# An antibody Fv against a bacterial toxin-antitoxin repressor

The starting design was an antibody Fv modelled with its loops against the cytotoxic translational repressor of a bacterial toxin-antitoxin stability system.

Starting design: VH: EVQLQQSGPELVKPGASVKISCKASGYTFTLRTAHWVKQSHGKSLEWVGYTTSGGVSTGYNQKFKSKATLTLDNSSRTAYMELRSLTSEDSAVYYCVRGENYGGEGSFSYWGQGTTLTVSS VL: DIKMTQSPSSMYASLGERVTITCKASQGIDGDLSWFQQKPGKSPKTLIYRADYLGDGVPSRFSGSGSGQDYSLTISSLEYEDMGIYYCLQSDYQPLTFGAGTKLELK

Target: MVCPRTRRRDRGVSPKRGDRAAPPPIGDEFDLRFANTEAANGWDHLYRHAAGNLRRAFDKIRSAPRAADDPARHHRLKGKLGSTVWKGQTLERWQYEVTGGGHIWYLVDDANRTAWITYAGTGHPKATD

Predicted structure:
């Protein structure tokens, strides 16, 4: 199973042996990328504990980042959390519940056809982040 | 081969509007995000904005927000830029550019041939 | 808006010479910088994307480097066909912004 790159770009460093390889997006798929190192680390934690569910999340987010067919698991965040300013753009923030209280937050960047993963982990507080 | 074909040169009067088109050619060449770039008299390039198929997302450089309207018609695979209330400062060459996925083959790899707009008083 | 300061504004160089052009961003742009070549009457052509990836069909004498705010385009051995104007573009923050260009002329 192939995931988004597990680390933020590290300029001047070639890929290392053992790094994951992610398939390129095809057709209408979005690219999935980590917005920060903490999200990448949280993704790796979810991978070690819920790989099957994480793969389903990956496949769903890249193919349909705004899907409405499972709103309990996959939805835009409400209120002020539902949007944020990202690099000069106002982007929607979405959640996918992976399992066991584990979830992913991401920003939908249509200009770059990218879902930027900003959080992955368990026990994420709703109003304090 | 030009994979983004823009409409021809325009000579217009101040105060008028113009709509420049940019059509994807080739069966396999997709156009889901289009950016527009202005180049005045061979000077620096200025980003006008972008739009996506069906207008799901559109963003403008604030400098052009009241000047330009960007659309992209999915069925004809044609992007459009309408420029309104034209002045001589709008005289320039305008390029359309296909937007790419962040991790794809280079941002801004596919440019239209350019459309020259001349606004004469 | 992120200001891109491109240097030099113009230069003369001899065939076979190593040429370096720089762009400095007014803030970090996380490697989201492209380099373009434009010849008279033509659309810009992508040379380098994401700081150091070579565009499709671009000769290997072109290379890019840099991070944070500071980026460079290098032509290892100048050829006649390399004459033209070179631009950088940051695509990290909207609005996207270009450098003012570097005109490269044969000495």

Numbering is sequential along each chain, and binder positions are marked VH or VL. The heavy-chain loops lay over target Asp28 to Arg33 and Asp110 to Arg113, with VH Arg32 forming a salt bridge to Asp28. CDR-L3 met target Lys87 and Gln89. All structures and effects described here are model predictions, untested by experiment.

## CDR-L3 and the neighbouring loops

The first step combined VH Ser57Ala with VL Tyr93Asp and was predicted to impair binding severely. The serine, in CDR-H2, had rested against target Asp110, and the tyrosine, in CDR-L3, against target Lys87. The variant could not be placed reliably, and neither substitution could be blamed alone. The starting design remained the incumbent, the best design so far.

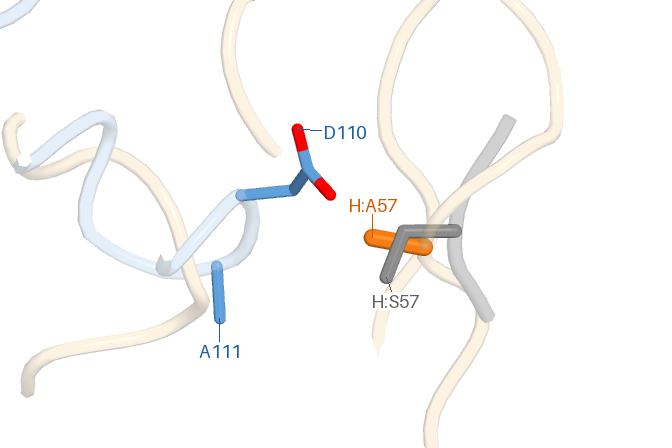
VH Ser57Ala is overlaid on the earlier pose, with the old side chain gray, the new one orange, and target Asp110 and Ala111 blue. Here and below, any dashes link polar atoms that lie close in one sampled model; the discussion ignores those that don't recur across predictions.

VL Asp92Trp, in CDR-L3, was also predicted to be strongly deleterious and was dropped. The aspartate had formed a salt bridge with target Lys87, whereas the tryptophan variant had no dependable binding position. The bulky, uncharged indole may have been hard to accommodate there.

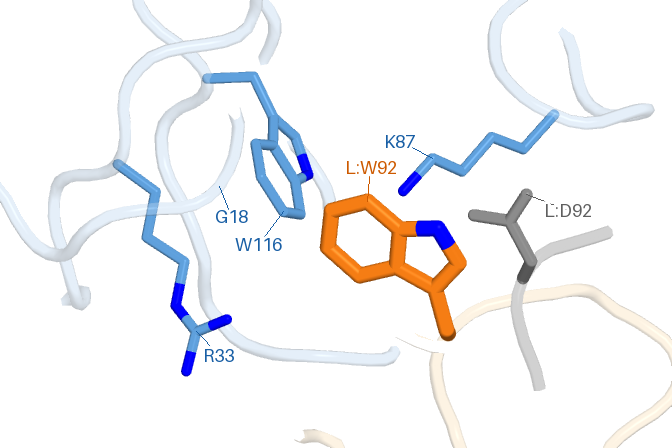
VL Asp92Trp is shown with target Gly18, Arg33, Lys87 and Trp116.

With VL Leu96Tyr, further along that loop, the modelled interface improved and the variant became the incumbent. Leucine had made no lasting contact, but tyrosine, longer and tipped with a hydroxyl, hydrogen-bonded to target Asn112. The Fv also shifted, bringing VH Thr33 against target Arg113 and VH His35 against target Ala111.

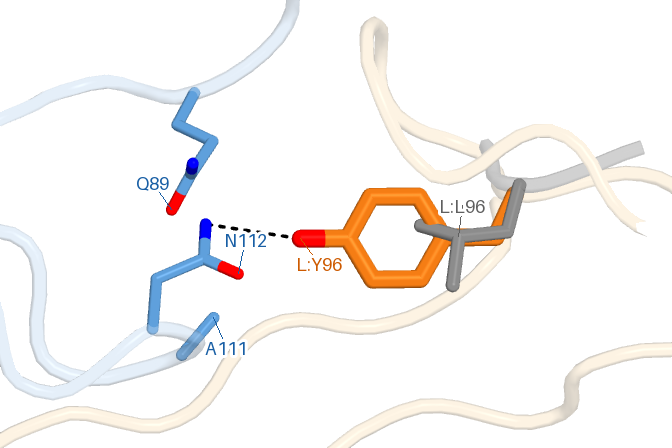
VL Leu96Tyr appears beside target Gln89, Ala111 and Asn112.

The predicted effect of VH Arg32Tyr, in CDR-H1, was negative, so arginine stayed. It had lain against target Asp28 and Arg113 and paired with the aspartate's charge, while tyrosine only grazed Arg113. The Fv moved, and VH His35 lost its hold on target Ala111. New contacts from VH Leu31 apparently did not compensate.

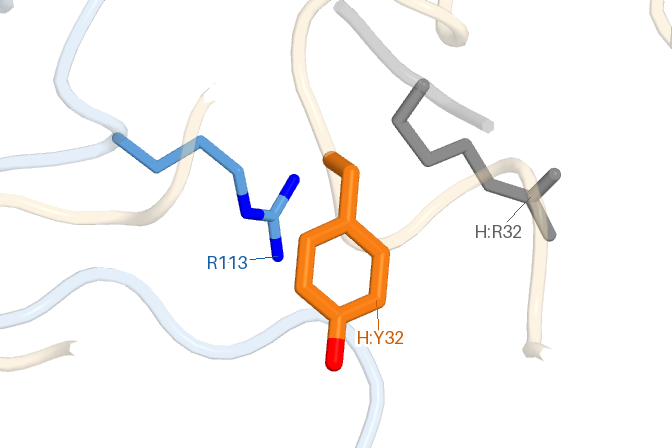
VH Arg32Tyr is shown with target Arg113, the old binder overlaid on the new pose.

VL Ile29Val, in CDR-L1, was predicted to be neutral and was not retained. Although the pose shifted, neither aliphatic side chain engaged the target consistently.

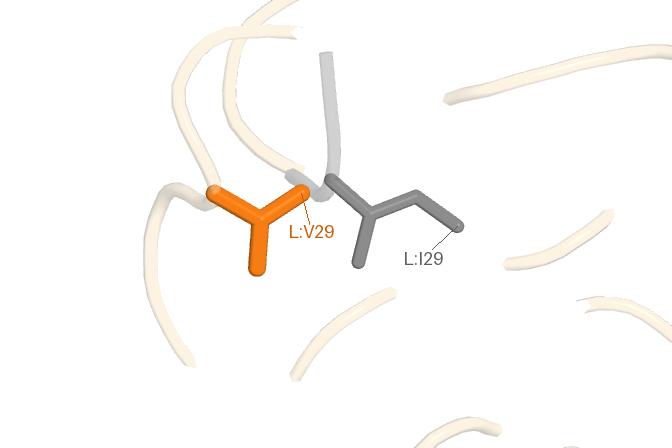
VL Ile29Val is shown with no target residue near enough to draw.

## Around target Asp110 to Arg113 and Lys87

The modelled interface deteriorated sharply with VH Tyr50Ile, which was discarded. This CDR-H2 tyrosine had lain across target Asp110 and Ala111, and with isoleucine no trustworthy complex emerged. A shorter, branched side chain probably could not replace the broad surface of the ring.

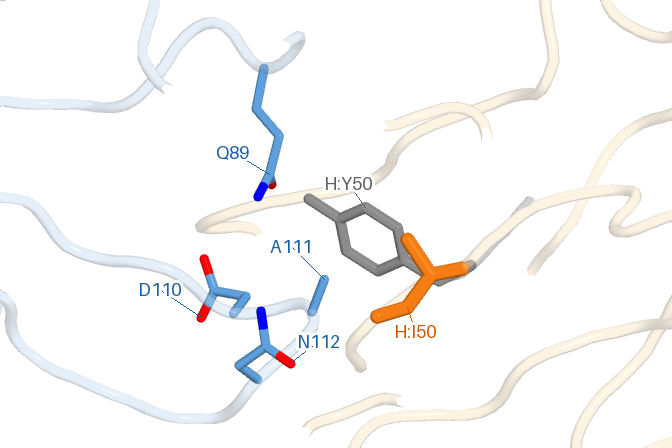
VH Tyr50Ile is overlaid on the earlier pose near target Gln89, Asp110, Ala111 and Asn112.

The next step, VH Ser107Thr in CDR-H3, was predicted to be beneficial and was carried forward. Neither residue touched the target steadily at this stage, so contacts did not explain the gain. The branched threonine may have helped to settle the loop.

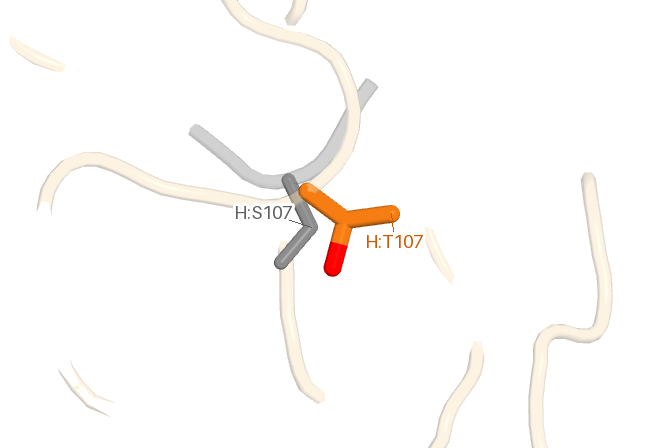
VH Ser107Thr is shown with no target residue within drawing range.

Together, VL Asp92Ile and VL Tyr93Phe were predicted to leave binding about unchanged, and the incumbent stood. Isoleucine gave up the salt bridge to target Lys87 but still lay against it and also reached target Trp116. Phenylalanine preserved the ring's contact with Lys87. In the shifted pose, VL Asp32 paired with target Arg33, while VH Thr30 lost its hydrogen bond to target Asp28. Gains and losses may have balanced.

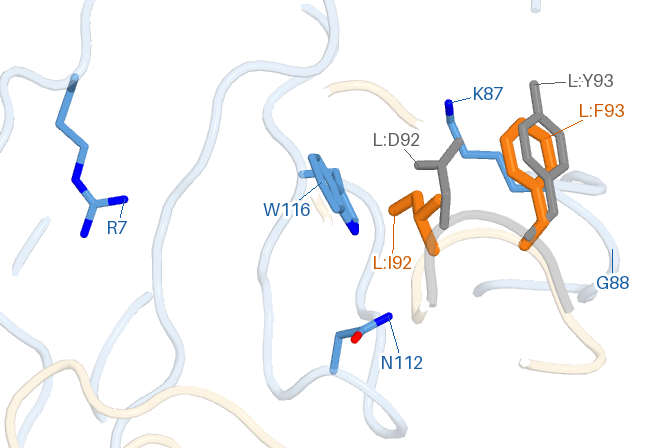
VL Asp92Ile and VL Tyr93Phe appear with target Arg7, Lys87, Gly88, Asn112 and Trp116.

VH His35Tyr, in CDR-H1, was predicted to be very harmful and was rejected. Tyrosine kept a hydrogen bond to the backbone of target Ala111 but lost the histidine's packing there. As the Fv moved, VH Thr30 and VH Arg32 ceased to lie against target Asp28, suggesting that the larger ring had displaced the loop.

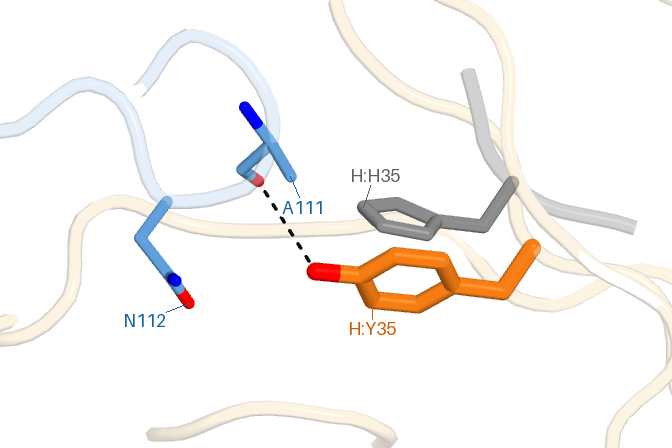
VH His35Tyr is drawn beside target Ala111 and Asn112.

For VH Tyr50Lys the predicted effect was strongly negative, and tyrosine again stayed. A positive charge might have complemented target Asp110, yet the variant found no reliable orientation. Taken with the isoleucine result, this suggested that the aromatic ring's fit against Asp110 and Ala111 mattered more than hydrophobicity or charge alone.

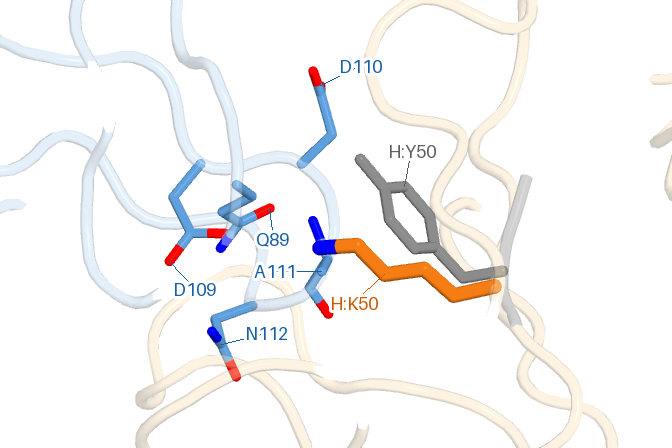
VH Tyr50Lys is overlaid on the earlier pose with target Gln89 and Asp109 to Asn112.

A step pairing VH Gly99Thr with VL Ser91Asn was predicted to improve binding, and both substitutions entered the incumbent. In CDR-H3, glycine had only brushed target Ala111 and Arg113, whereas threonine supplied a side chain that nestled against Asn112 and Arg113. In CDR-L3, asparagine made a hydrogen bond to target Asn112 that the shorter serine had not. The pose also shifted, allowing salt bridges from VL Asp32 to target Arg33 and from VL Arg50 to target Asp31, although some heavy-chain packing was lost. The contributions of the two substitutions could not be separated.

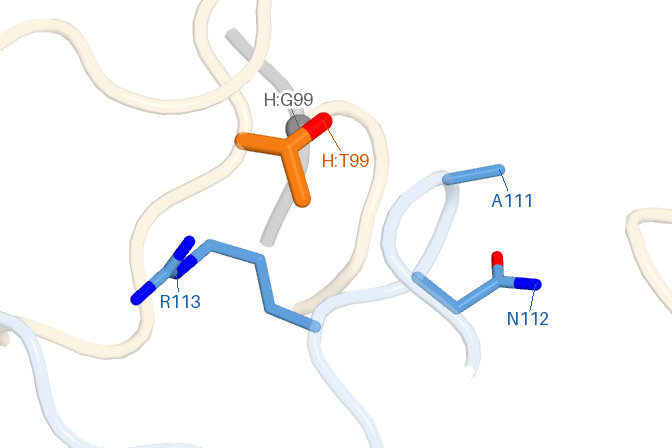
VH Gly99Thr is shown with target Ala111, Asn112 and Arg113.

VH Thr52Val, in CDR-H2, was predicted to be harmless but brought no gain and was not kept. Valine rested on target Asp110 as the similarly shaped threonine had, implying that the hydroxyl contributed little.

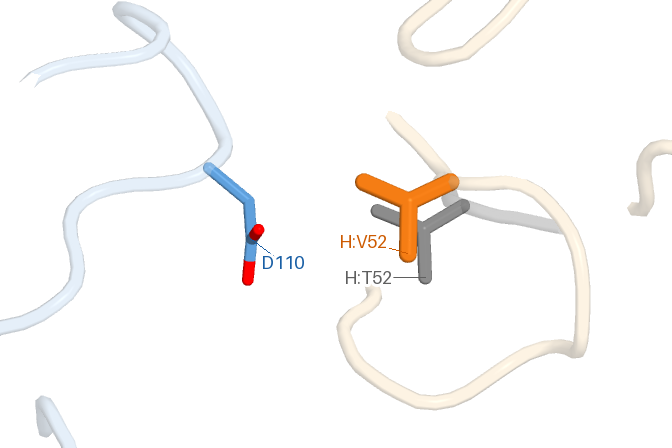
VH Thr52Val appears next to target Asp110.

## CDR-L2 and the charged positions of CDR-L3 and CDR-H3

The predicted effect of VL Asp56Glu was neutral, leaving the incumbent in place. This CDR-L2 position had no persistent target contact with either the shorter or the longer acid.

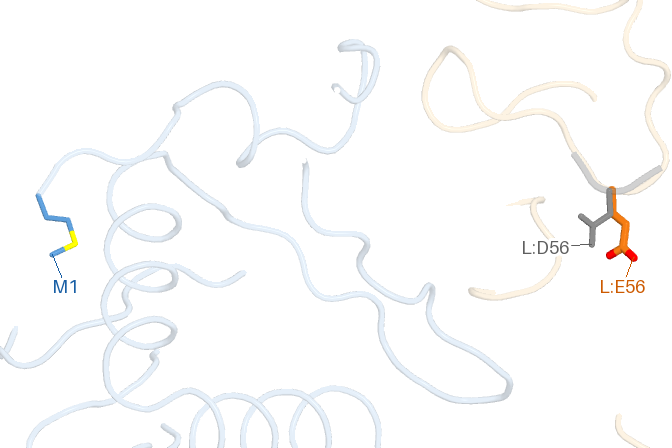
VL Asp56Glu is drawn with target Met1.

The modelled interface likewise held level with VL Tyr53Gln, which was not adopted. The CDR-L2 tyrosine had leaned on target Arg5 and Arg9, and glutamine held neither. That packing near the target's N terminus therefore seemed dispensable.

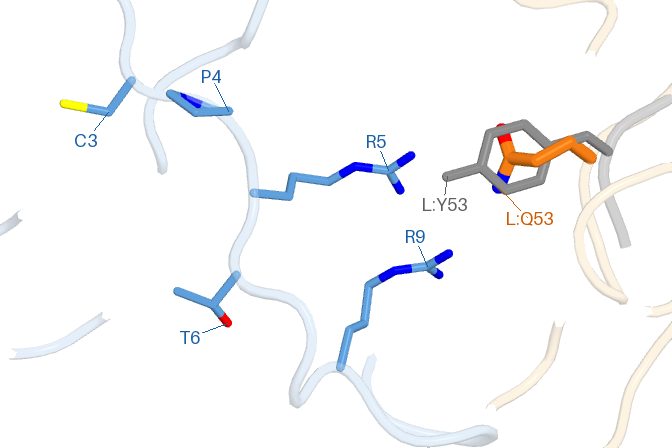
VL Tyr53Gln is shown with target Cys3, Pro4, Arg5, Thr6 and Arg9.

VH Glu100Arg and VL Arg50Thr, made together, were predicted to be neutral, and neither was retained. The first removed a CDR-H3 acid from beside target Asp28, but its arginine found no steady partner. The second relieved CDR-L2 of a positive charge near target Arg9 and Arg33, while forfeiting the salt bridge to target Asp31 and most contact with Arg33. Reduced repulsion may have offset lost attraction.

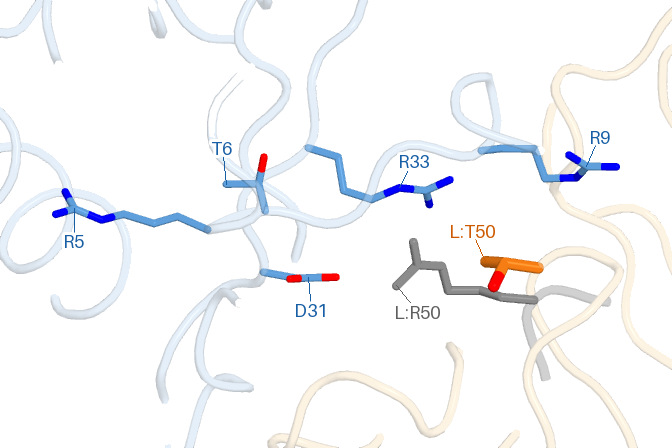
VL Arg50Thr appears with target Arg5, Thr6, Arg9, Asp31 and Arg33.

VL Asp92Glu was predicted to impair binding, so aspartate remained. Both acids lay against target Lys87 and formed a salt bridge with it, leaving the loss unexplained by contacts. Because tryptophan had also fared badly, while isoleucine was tolerated alongside VL Tyr93Phe, compactness may have mattered more here than charge.

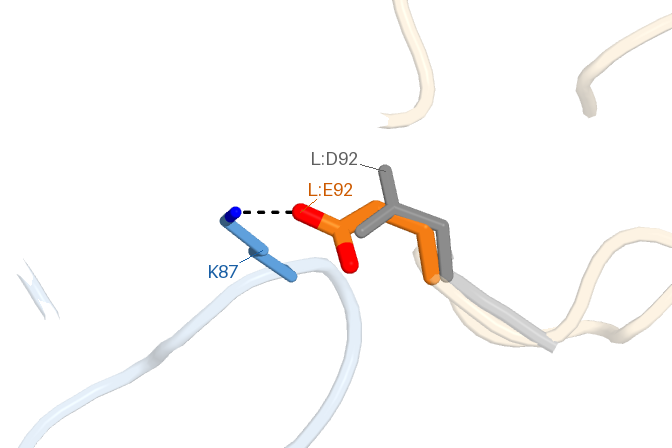
VL Asp92Glu is drawn beside target Lys87.

VH Glu105Gly, in CDR-H3, was predicted to be helpful and joined the incumbent. Neither residue held the target directly, but nearby VH Tyr102 gained packing against target Pro25, and VL Arg50 no longer sat close to target Arg9. Removing the charge or freeing the backbone may have let the loop settle more favourably.

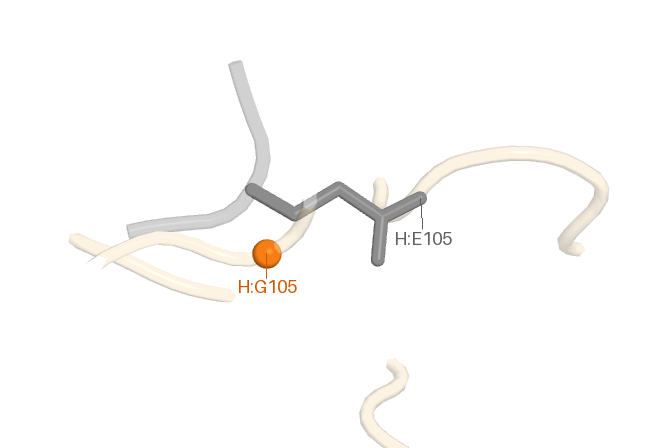
VH Glu105Gly is shown with no target residue close enough to include.

## The interface as a whole

The best design overall carried VH Gly99Thr, Glu105Gly and Ser107Thr, together with VL Ser91Asn and Leu96Tyr.

Final design: VH: EVQLQQSGPELVKPGASVKISCKASGYTFTLRTAHWVKQSHGKSLEWVGYTTSGGVSTGYNQKFKSKATLTLDNSSRTAYMELRSLTSEDSAVYYCVRTENYGGGGTFSYWGQGTTLTVSS VL: DIKMTQSPSSMYASLGERVTITCKASQGIDGDLSWFQQKPGKSPKTLIYRADYLGDGVPSRFSGSGSGQDYSLTISSLEYEDMGIYYCLQNDYQPYTFGAGTKLELK

It was predicted to bind far better than the starting design, and its interface was modelled with confidence. In this complex VH Thr107 did reach the target, joining VL Asn91 and VL Tyr96 in hydrogen bonding to Asn112.

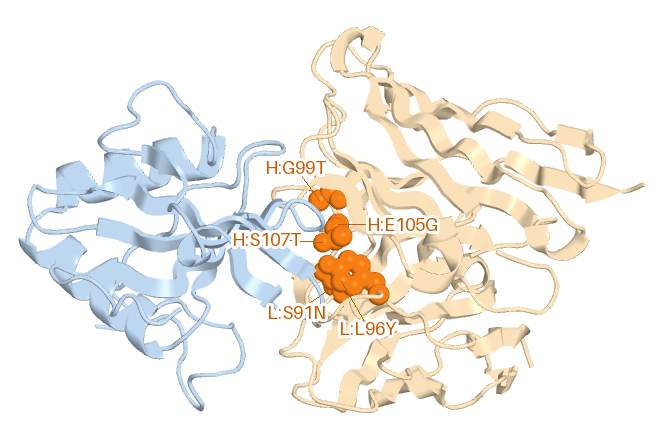
The whole final complex is shown with the target pale blue, the binder pale orange, and side chains that differ from the start as orange spheres.

The predictions favoured a binder that closely surrounded target Asp110 to Arg113. That meant hydrogen-bonding side chains able to reach Asn112, most clearly tyrosine at VL 96, supported by threonine at VH 107 and the jointly introduced VL Asn91 and VH Thr99. Tyrosine at VH 50 and histidine at VH 35 suited the surface around target Ala111. On the flanks, the models preferred arginine at VH 32 for target Asp28, and a compact residue at VL 92 with an aromatic neighbour at VL 93 for target Lys87. Within CDR-H3, they favoured glycine over glutamate at VH 105.

The predictions argued against replacing the VH 50 ring with isoleucine or lysine, enlarging VH 35 to tyrosine, exchanging the VH 32 charge for tyrosine, or placing a long or bulky side chain at VL 92. The substitutions tried in CDR-L2 offered no predicted advantage.